# Designing a minibinder for an ESAT-6-like protein

The target was an ESAT-6-like protein from an Erysipelotrichaceae bacterium.

Target sequence: MRRITVEPEQLELVAGRMEEENDMYIRQFQQLFNLIDVMSASWEGSDRTAFTTQVSAYQDDCRQLSFLCSLYIDFLRNSARAYRDIQDELTSEAMRLVN

Starting binder sequence: MSYIELLKKEVESAIERLDAIIEEVAKKSKSKKKGKKKKKALKIKDKARDKSEEVVDEVKEDPDATRDDVADAMIEVEYIVATAAIEAYLVIKR

Predicted complex (target, then binder):
């Protein structure tokens, strides 16, 4: 079994930074697709339809990536909380022995 | 509460979170096969539970297991569940 030497605070720090990056990524692709919607509203013909179909597929891919990133952020935060639960149980056991 | 009981509670909590993710993702799916895909995702959850329980058993059966070994096991459980969540999501979304 492998030892983990990272403190809970460092896991939370990395999770927070990843969350900030993921939030920025989400805002950026939402802005891009809003702009594309505005631009394509004045287009006509089958070329517009083919383009908007491909853009929609790409938009779905971007959403998948942001969701997968959020699952990893959850992993980091749940790991930090679990680590802290062990620390809190130690404190609780010590308090019961004193009292 | 013993550290083994804390680890067991972490497994139950982690599996509950995985189940909630599968339910939410399946609910939002527009696939005509979403029921079949959800069933496959639930099998992934069952395998993640089995793997997590093996981690618990490994620590439980080690008489030299330390507090740090329990902490490592908790992180491994979270990794197993996170990996399963990704796999389940992709099964439903494909």
């Amino acid at each position: 079994m492998r030892r983990i030497t990272v403190e809970p605070e460092q896991l939370e720090l990395v999770a927070g930074r990843m969350e900030e990056e993921n939030d920025m990524y989400i805002r950026q692709f939402q802005q891009l697709f809003n702009l594309i919607d505005v631009m394509s509203a004045s287009w006509e013909g089958s070329d517009r339809t083919a383009f908007t179909t491909q853009v929609s597929a790409y938009q779905d891919d971007c959403r998948q990536l942001s969701f997968l990133c959020s699952l990893y952020i959850d992993f980091l935060r749940n790991s930090a909380r679990a680590y802290r639960d062990i620390q809190d149980e130690l404190t609780s056991e010590a308090m019961r022995l004193v009292n | 509460m013993s550290y083994i009981e804390l680890l067991k509670k972490e497994v139950e909590s982690a599996i509950e979170r995985l189940d909630a993710i599968i339910e939410e993702v399946a609910k939002k799916s527009k696939s005509k096969k979403k029921g079949k895909k959800k069933k496959k995702a639930l099998k992934i959850k069952d395998k993640a539970r089995d793997k997590s329980e093996e981690v618990v058993d490994e620590v439980k059966e080690d008489p030299d297991a330390t507090r740090d070994d329990v902490a490592d096991a908790m992180i491994e459980v979270e990794y197993i569940v996170a990996t399963a969540a990704i796999e389940a999501y992709l099964v439903i979304k494909r």

All structures and binding effects described here were computed, and none were measured.

## Design 1

The binder received four edits: Leu6 to Ile, Ile21 to Ala, Val70 to Ile and Tyr89 to His. What followed was a predicted impairment of binding. Tyr89, on the binder's third helix, had lain against target Gln64, Phe67 and Leu68, whereas histidine kept only Phe67. Binder Ala21 and Val25 made no lasting contact with that patch. Poorer coverage of a largely hydrophobic surface may have outweighed new hydrogen bonds from binder Arg67, though no edit was isolated. The starting binder remained the parent sequence.

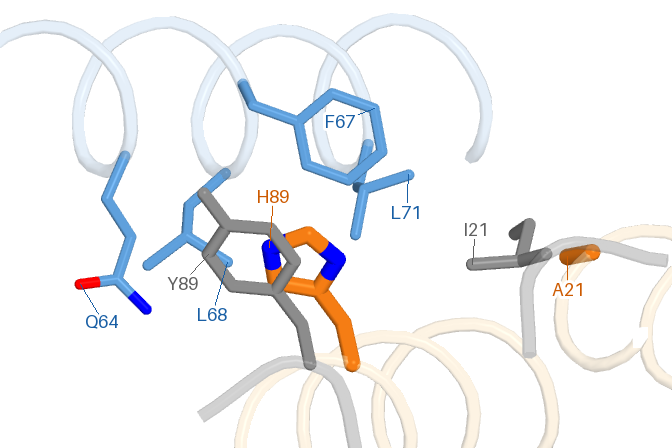
Tyr89 to His and Ile21 to Ala are shown with old side chains in gray, new ones in orange, and target Gln64, Phe67, Leu68 and Leu71 in blue. These views use one predicted model apiece and draw its polar contacts as dashes; some don't hold up in repeat predictions, and the text doesn't count them.

## Design 2

If tested, Glu78 to Asp would be expected to come out far behind the parent sequence. This third-helix glutamate had rested against target Phe75 and Asn78 and formed a salt bridge with target Arg81. With aspartate, the binder could not be placed reliably. Aspartate keeps the charge but is one carbon shorter, so reach probably mattered.

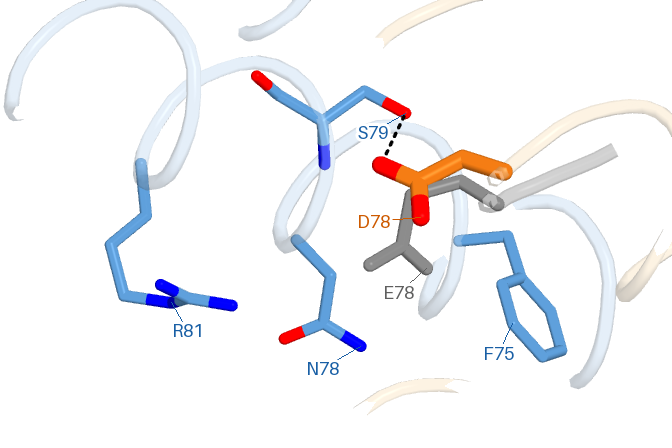
Glu78 to Asp is shown with target Phe75, Asn78, Ser79 and Arg81.

## Design 3

Together, Arg17 to Ser, Ile21 to Trp, Arg67 to Trp and Tyr79 to Met seemed to diminish predicted affinity sharply. Binder Arg17, Arg67 and Tyr79 had touched target Asn78, Leu90 and Phe75, respectively, while binder Ile21 had grazed target Phe67 and Leu71. The new complex was too uncertain to show which edit was costly.

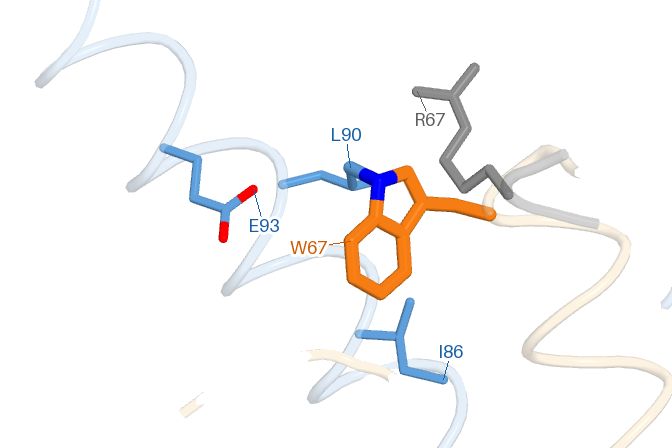
Arg67 to Trp is shown with target Ile86, Leu90 and Glu93.

## Design 4

The Glu78 to Lys variant was predicted to bind much worse. No dependable binding arrangement emerged. Reversing the charge would presumably replace attraction to target Arg81 with repulsion.

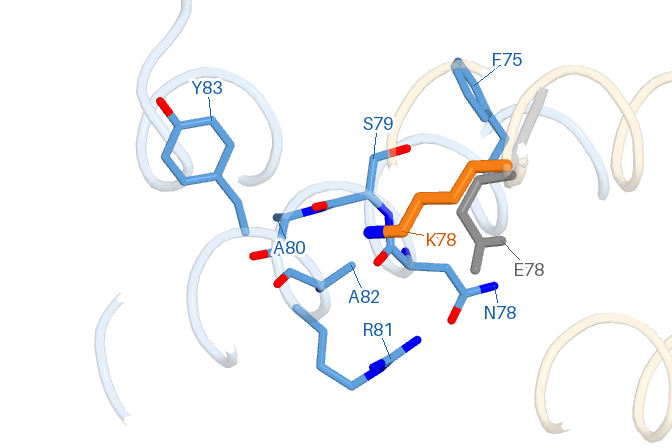
Glu78 to Lys is overlaid on the parent's pose, near target Phe75, Asn78 and Arg81.

## Design 5

Met1 to Arg gave a far poorer predicted binder than the parent sequence. The binder's first residue had hydrogen-bonded to target Glu89 through its backbone, and the variant's placement was unresolved. Arginine offers the same backbone atoms, so this contact did not explain the result.

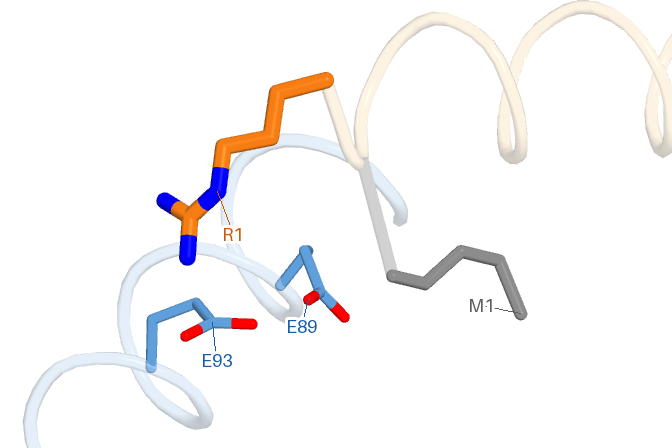
Met1 to Arg is overlaid on the parent's pose, near target Glu89 and Glu93.

## Design 6

The edit Arg67 to Gln had no net effect on predicted binding and was not kept. At this third-helix position, glutamine preserved the contact with target Leu90 and added one with target Ile86. Both partners are hydrophobic, which suggested that arginine's charge was dispensable.

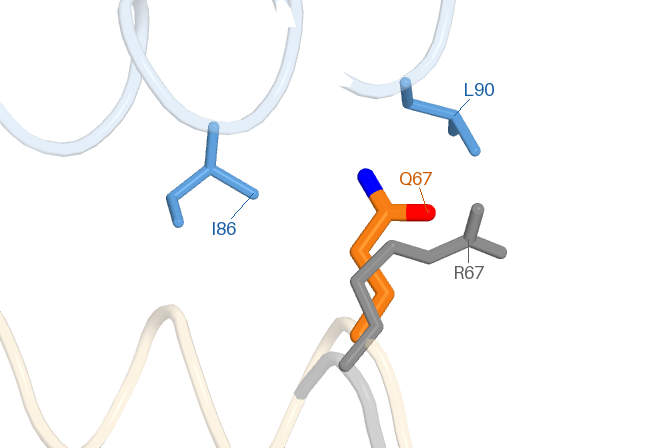
Arg67 to Gln is shown with target Ile86 and Leu90.

## Design 7

Leu6 to Met was expected to come out ahead of the parent sequence. From the binder's first helix, leucine had contacted only target Glu89, while methionine also reached target Asp85 and Ile86. Its longer, flexible side chain probably fitted the target helix better, although binder Val70 lost its hold on target Ile86. Met6 was carried forward.

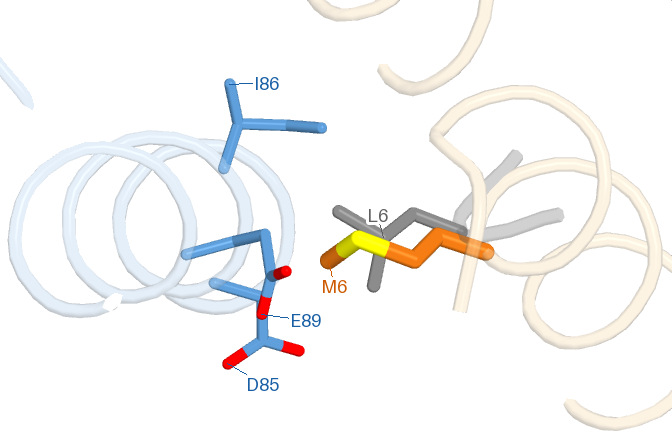
Leu6 to Met is shown with target Asp85, Ile86 and Glu89.

## Design 8

Tyr3 to Asp seemed to diminish computed affinity greatly. In the new parent sequence, this first-helix tyrosine lay against target Ile86 and Glu89 and hydrogen-bonded to target Glu93. The variant had no trustworthy docking geometry. Losing the ring and bringing a negative charge toward two glutamates were both plausible causes.

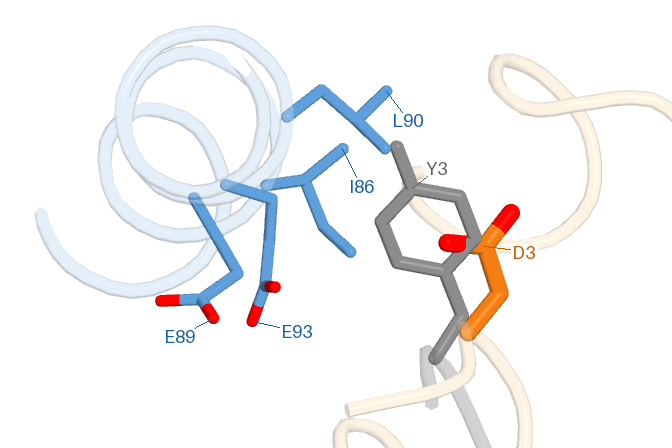
Tyr3 to Asp is shown with target Ile86, Glu89, Leu90 and Glu93.

## Design 9

The Glu78 to Gln variant was predicted to bind worse. Glutamine still touched target Phe75 and Asn78 and added Ser79, but lost the salt bridge to target Arg81. Binder Asp69 and Asp72 also let go of target Arg3. Since glutamine is about the size of glutamate, the three edits at position 78 suggested a need for both length and negative charge.

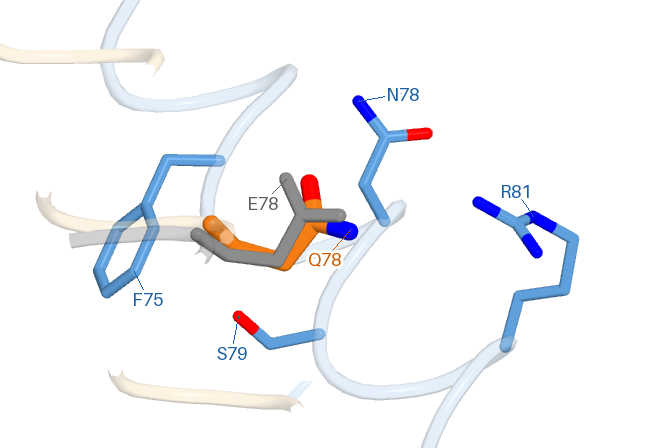
Glu78 to Gln is shown with target Phe75, Asn78, Ser79 and Arg81.

## Design 10

Tyr3 to Met, Arg17 to Gln, Ile21 to Val and Arg67 to Lys gave a much poorer predicted binder. The complex could not be modelled with confidence. Methionine could not reproduce the tyrosine hydroxyl's bond to target Glu93, but the other edits may have contributed too.

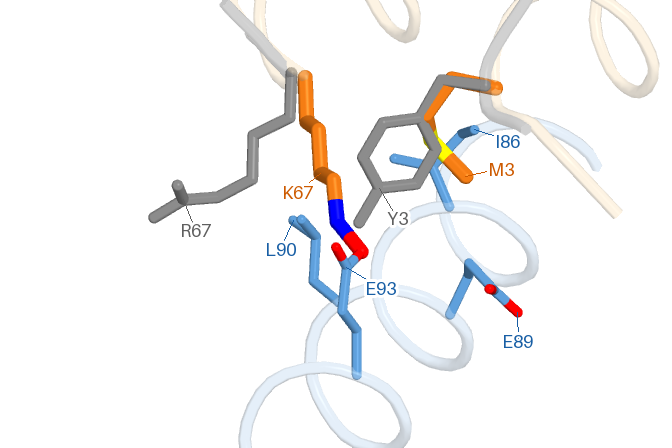
Tyr3 to Met and Arg67 to Lys are shown with target Ile86, Glu89, Leu90 and Glu93.

## Design 11

The edit Glu10 to Ile was followed by a large predicted impairment. This first-helix glutamate had formed a salt bridge with target Arg81, despite lying near the like charge of target Asp85. Isoleucine left the binding mode uncertain. The bridge was apparently worth more than any relief from repulsion.

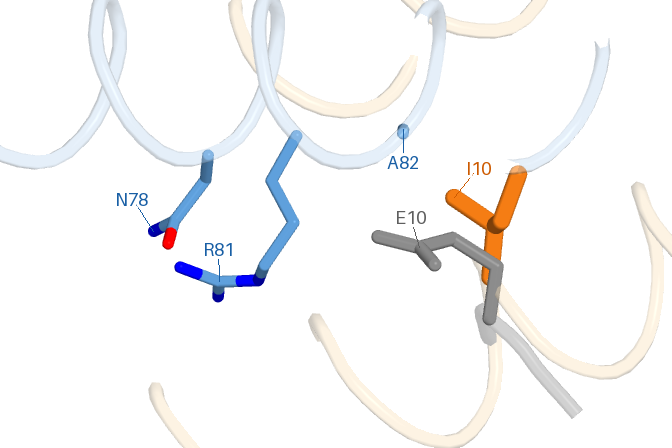
Glu10 to Ile is shown with target Asn78, Arg81 and Ala82.

## Design 12

If tested, Ala82 to Met would be expected to come out ahead of the parent sequence. The small alanine on the binder's third helix had reached only target Phe75, whereas methionine spanned target Leu71, Tyr72 and Phe75. It probably filled spare room along this hydrophobic surface. Meanwhile, binder Ile75 traded target Ile4 for Phe75, and binder Ile86 lost target Leu71. Met82 joined Met6 in the parent sequence.

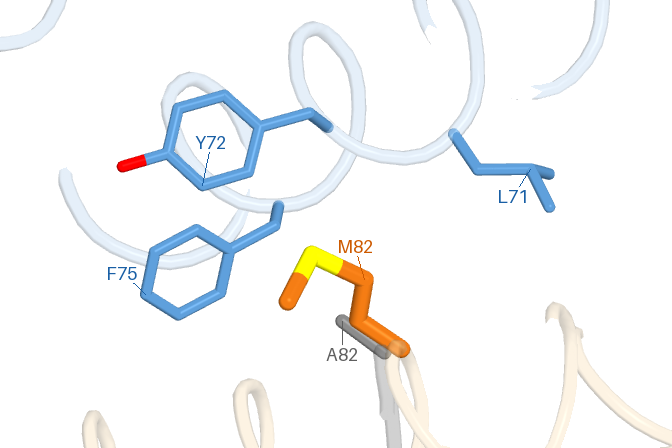
Ala82 to Met is shown with target Leu71, Tyr72 and Phe75.

## Design 13

Tyr3 to Asp, now made alongside Met82, seemed to diminish predicted affinity severely. Aspartate held none of tyrosine's contacts with target Ile86, Glu89 and Glu93. A better fit elsewhere apparently could not compensate.

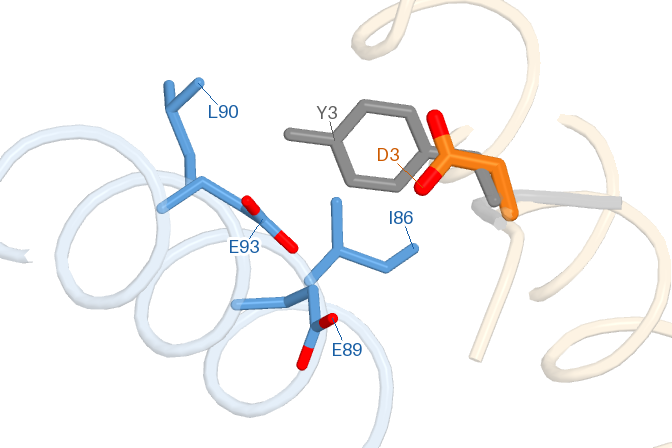
Tyr3 to Asp is shown beside target Ile86, Glu89, Leu90 and Glu93.

## Design 14

The Asp68 to Glu variant was predicted to bind about equally well and was not retained. Either acid at this third-helix position only brushed target Arg3, so the extra length seemed to add little. Binder Asp72 lost contact with target Ile4 without evident cost.

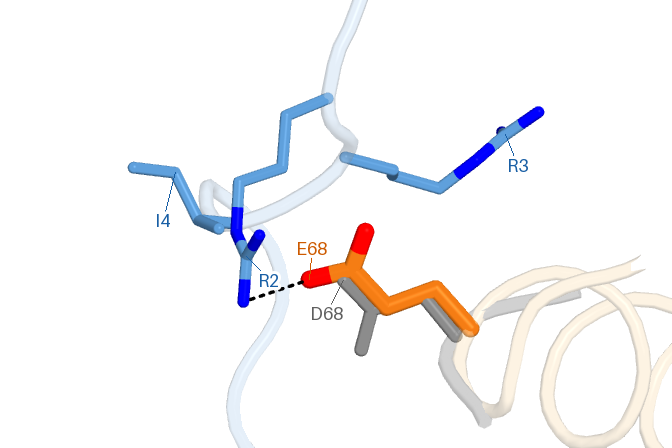
Asp68 to Glu is shown with target Arg2, Arg3 and Ile4.

## Design 15

Tyr3 to Lys, Met6 to Leu, Val70 to Ile and Asp72 to Trp gave a poorer predicted binder. On the third helix, Trp72 met target Ile4 and Val6 and hydrogen-bonded to the Ile4 backbone, while Ile70 engaged target Ile86. However, binder Lys3 found no stable partner despite the nearby glutamates, and Leu6 missed target Asp85. The first-helix losses may have outweighed the gains.

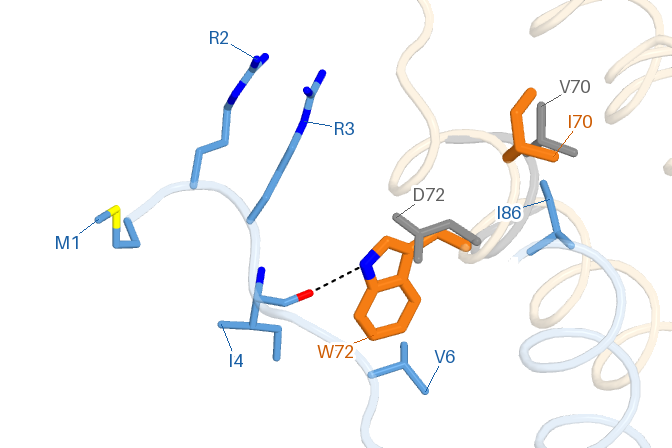
Asp72 to Trp and Val70 to Ile are shown with target residues including Ile4, Val6 and Ile86.

## Design 16

The binder received Ala73 to Phe, Ile75 to Leu, Tyr79 to Leu and Leu90 to Ala, all on its third helix. Predicted binding was greatly impaired. Binder Leu75 exchanged target Phe75 for Tyr83, and binder Leu79 only skimmed that phenylalanine. Neither Phe73 nor Ala90 engaged the target, and binder Asp69 lost its salt bridge to target Arg3. Uncovering target Phe75 was a plausible cause, though the edits were not separated.

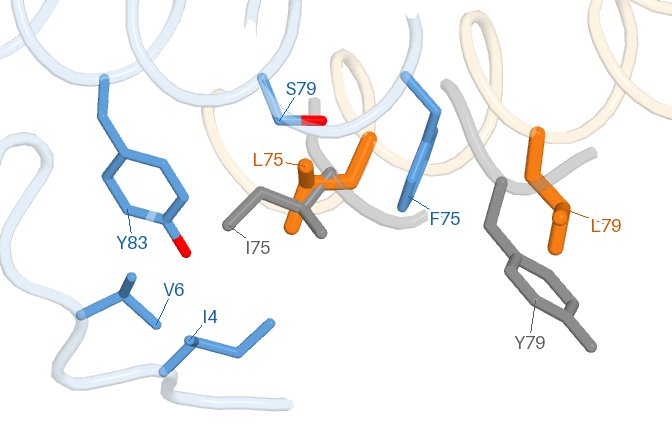
Ile75 to Leu and Tyr79 to Leu are shown with target residues including Phe75, Ser79 and Tyr83.

## Design 17

Glu10 to Phe, Ala71 to Val, Ile75 to Pro and Tyr89 to Phe were together expected to fall far behind the parent sequence. No credible complex emerged. Phenylalanine could not keep Glu10's salt bridge to target Arg81. Proline, which lacks a backbone amide hydrogen, may also have distorted the third helix where it faced target Phe75 and Ser79.

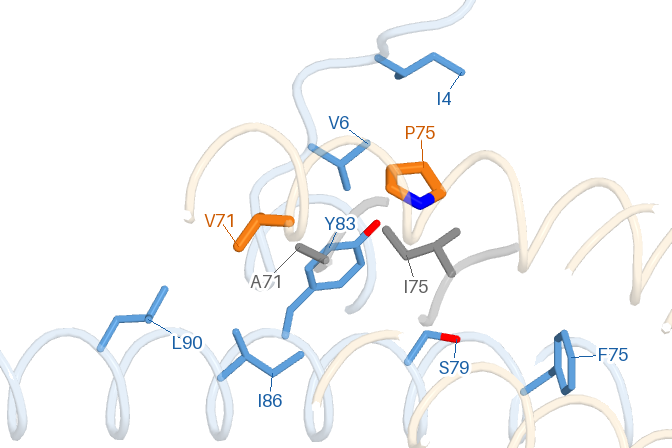
Ile75 to Pro and Ala71 to Val are shown with target residues including Phe75, Ser79 and Tyr83.

## Design 18

Glu76 to Gln seemed to leave predicted affinity intact and was not kept. Both side chains made only glancing contact with target Met1 from the third helix. Unlike the charge at binder position 78, this one appeared unimportant.

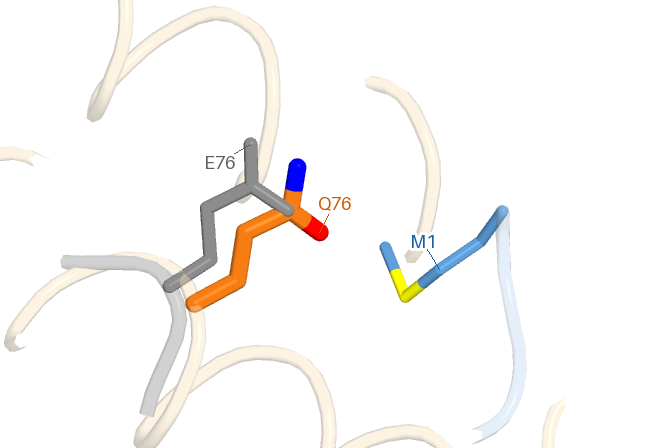
Glu76 to Gln is shown with target Met1.

## Design 19

The variant with Ser2 to Arg, Ile75 to Val, Ile86 to Lys and Leu90 to Lys was predicted to bind better. On the first helix, Ser2 had lacked a partner, whereas arginine formed a salt bridge with target Glu89, albeit near the positive target Arg96. Binder Val75 kept target Phe75 and Ser79 and added Tyr83. Like their predecessors, binder Lys86 leaned on target Leu68 and Lys90 grazed target Gln64.

Elsewhere, binder Ile21 gained target Phe67, binder Ala71 gained target Ile86, and binder Asp72 hydrogen-bonded to target Tyr83. Some contacts with target Arg3, Ile4 and Asn78 were lost. No single edit could take the credit, and all four were kept.

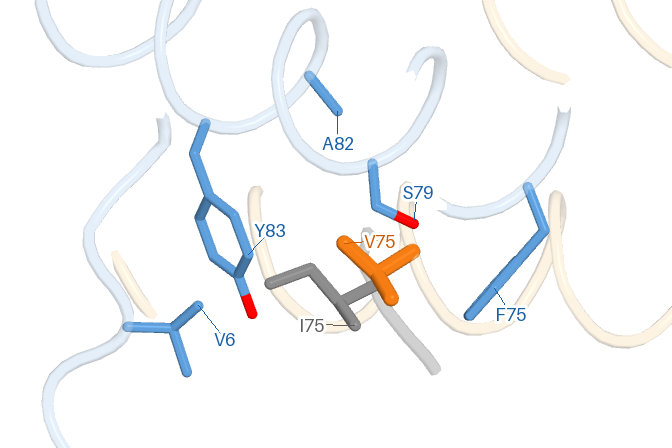
Ile75 to Val is shown with target residues including Phe75, Ser79 and Tyr83.

## What the predictions favored

Design 19 was the best overall, with a confidently modelled interface and far better predicted binding than the start. It carried Ser2 to Arg, Leu6 to Met, Ile75 to Val, Ala82 to Met, Ile86 to Lys and Leu90 to Lys.

Final binder sequence: MRYIEMLKKEVESAIERLDAIIEEVAKKSKSKKKGKKKKKALKIKDKARDKSEEVVDEVKEDPDATRDDVADAMVEVEYIVMTAAKEAYKVIKR

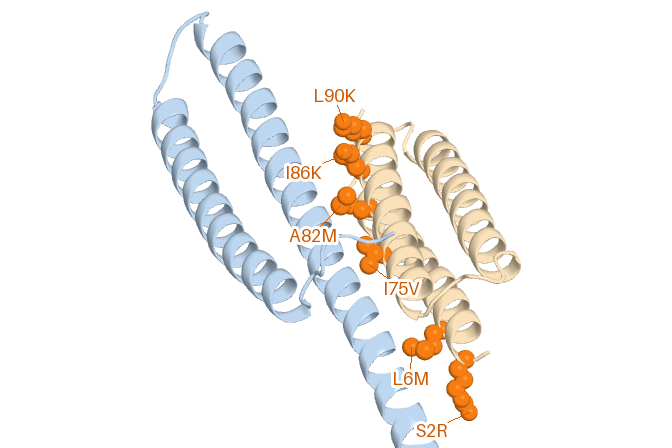
The final complex is shown with the target in pale blue, the binder in pale orange, and side chains that differ from the start as orange spheres.

The predictions favored glutamates at binder positions 10 and 78, both paired with target Arg81. They also favored long, flexible, nonpolar side chains at two sites: binder Met6 beside target Ile86, and binder Met82 across target Leu71, Tyr72 and Phe75. Binder position 3 did best with tyrosine, which supplied both an aromatic surface and a hydrogen bond to target Glu93.

Support for binder Arg2 near target Glu89, Val75 and Tyr79 around target Phe75, and Tyr89 against target Phe67 was weaker, because it came only from combined edits. Binder positions 67, 68 and 76 tolerated the polar replacements tried singly.

The predictions argued against shortening, neutralizing or reversing the charge of binder Glu78, making position 10 hydrophobic, putting aspartate at position 3 and, for unclear reasons, putting arginine at position 1. Overall, they favored fuller coverage of the target's hydrophobic helical face with both salt bridges to its Arg81 preserved.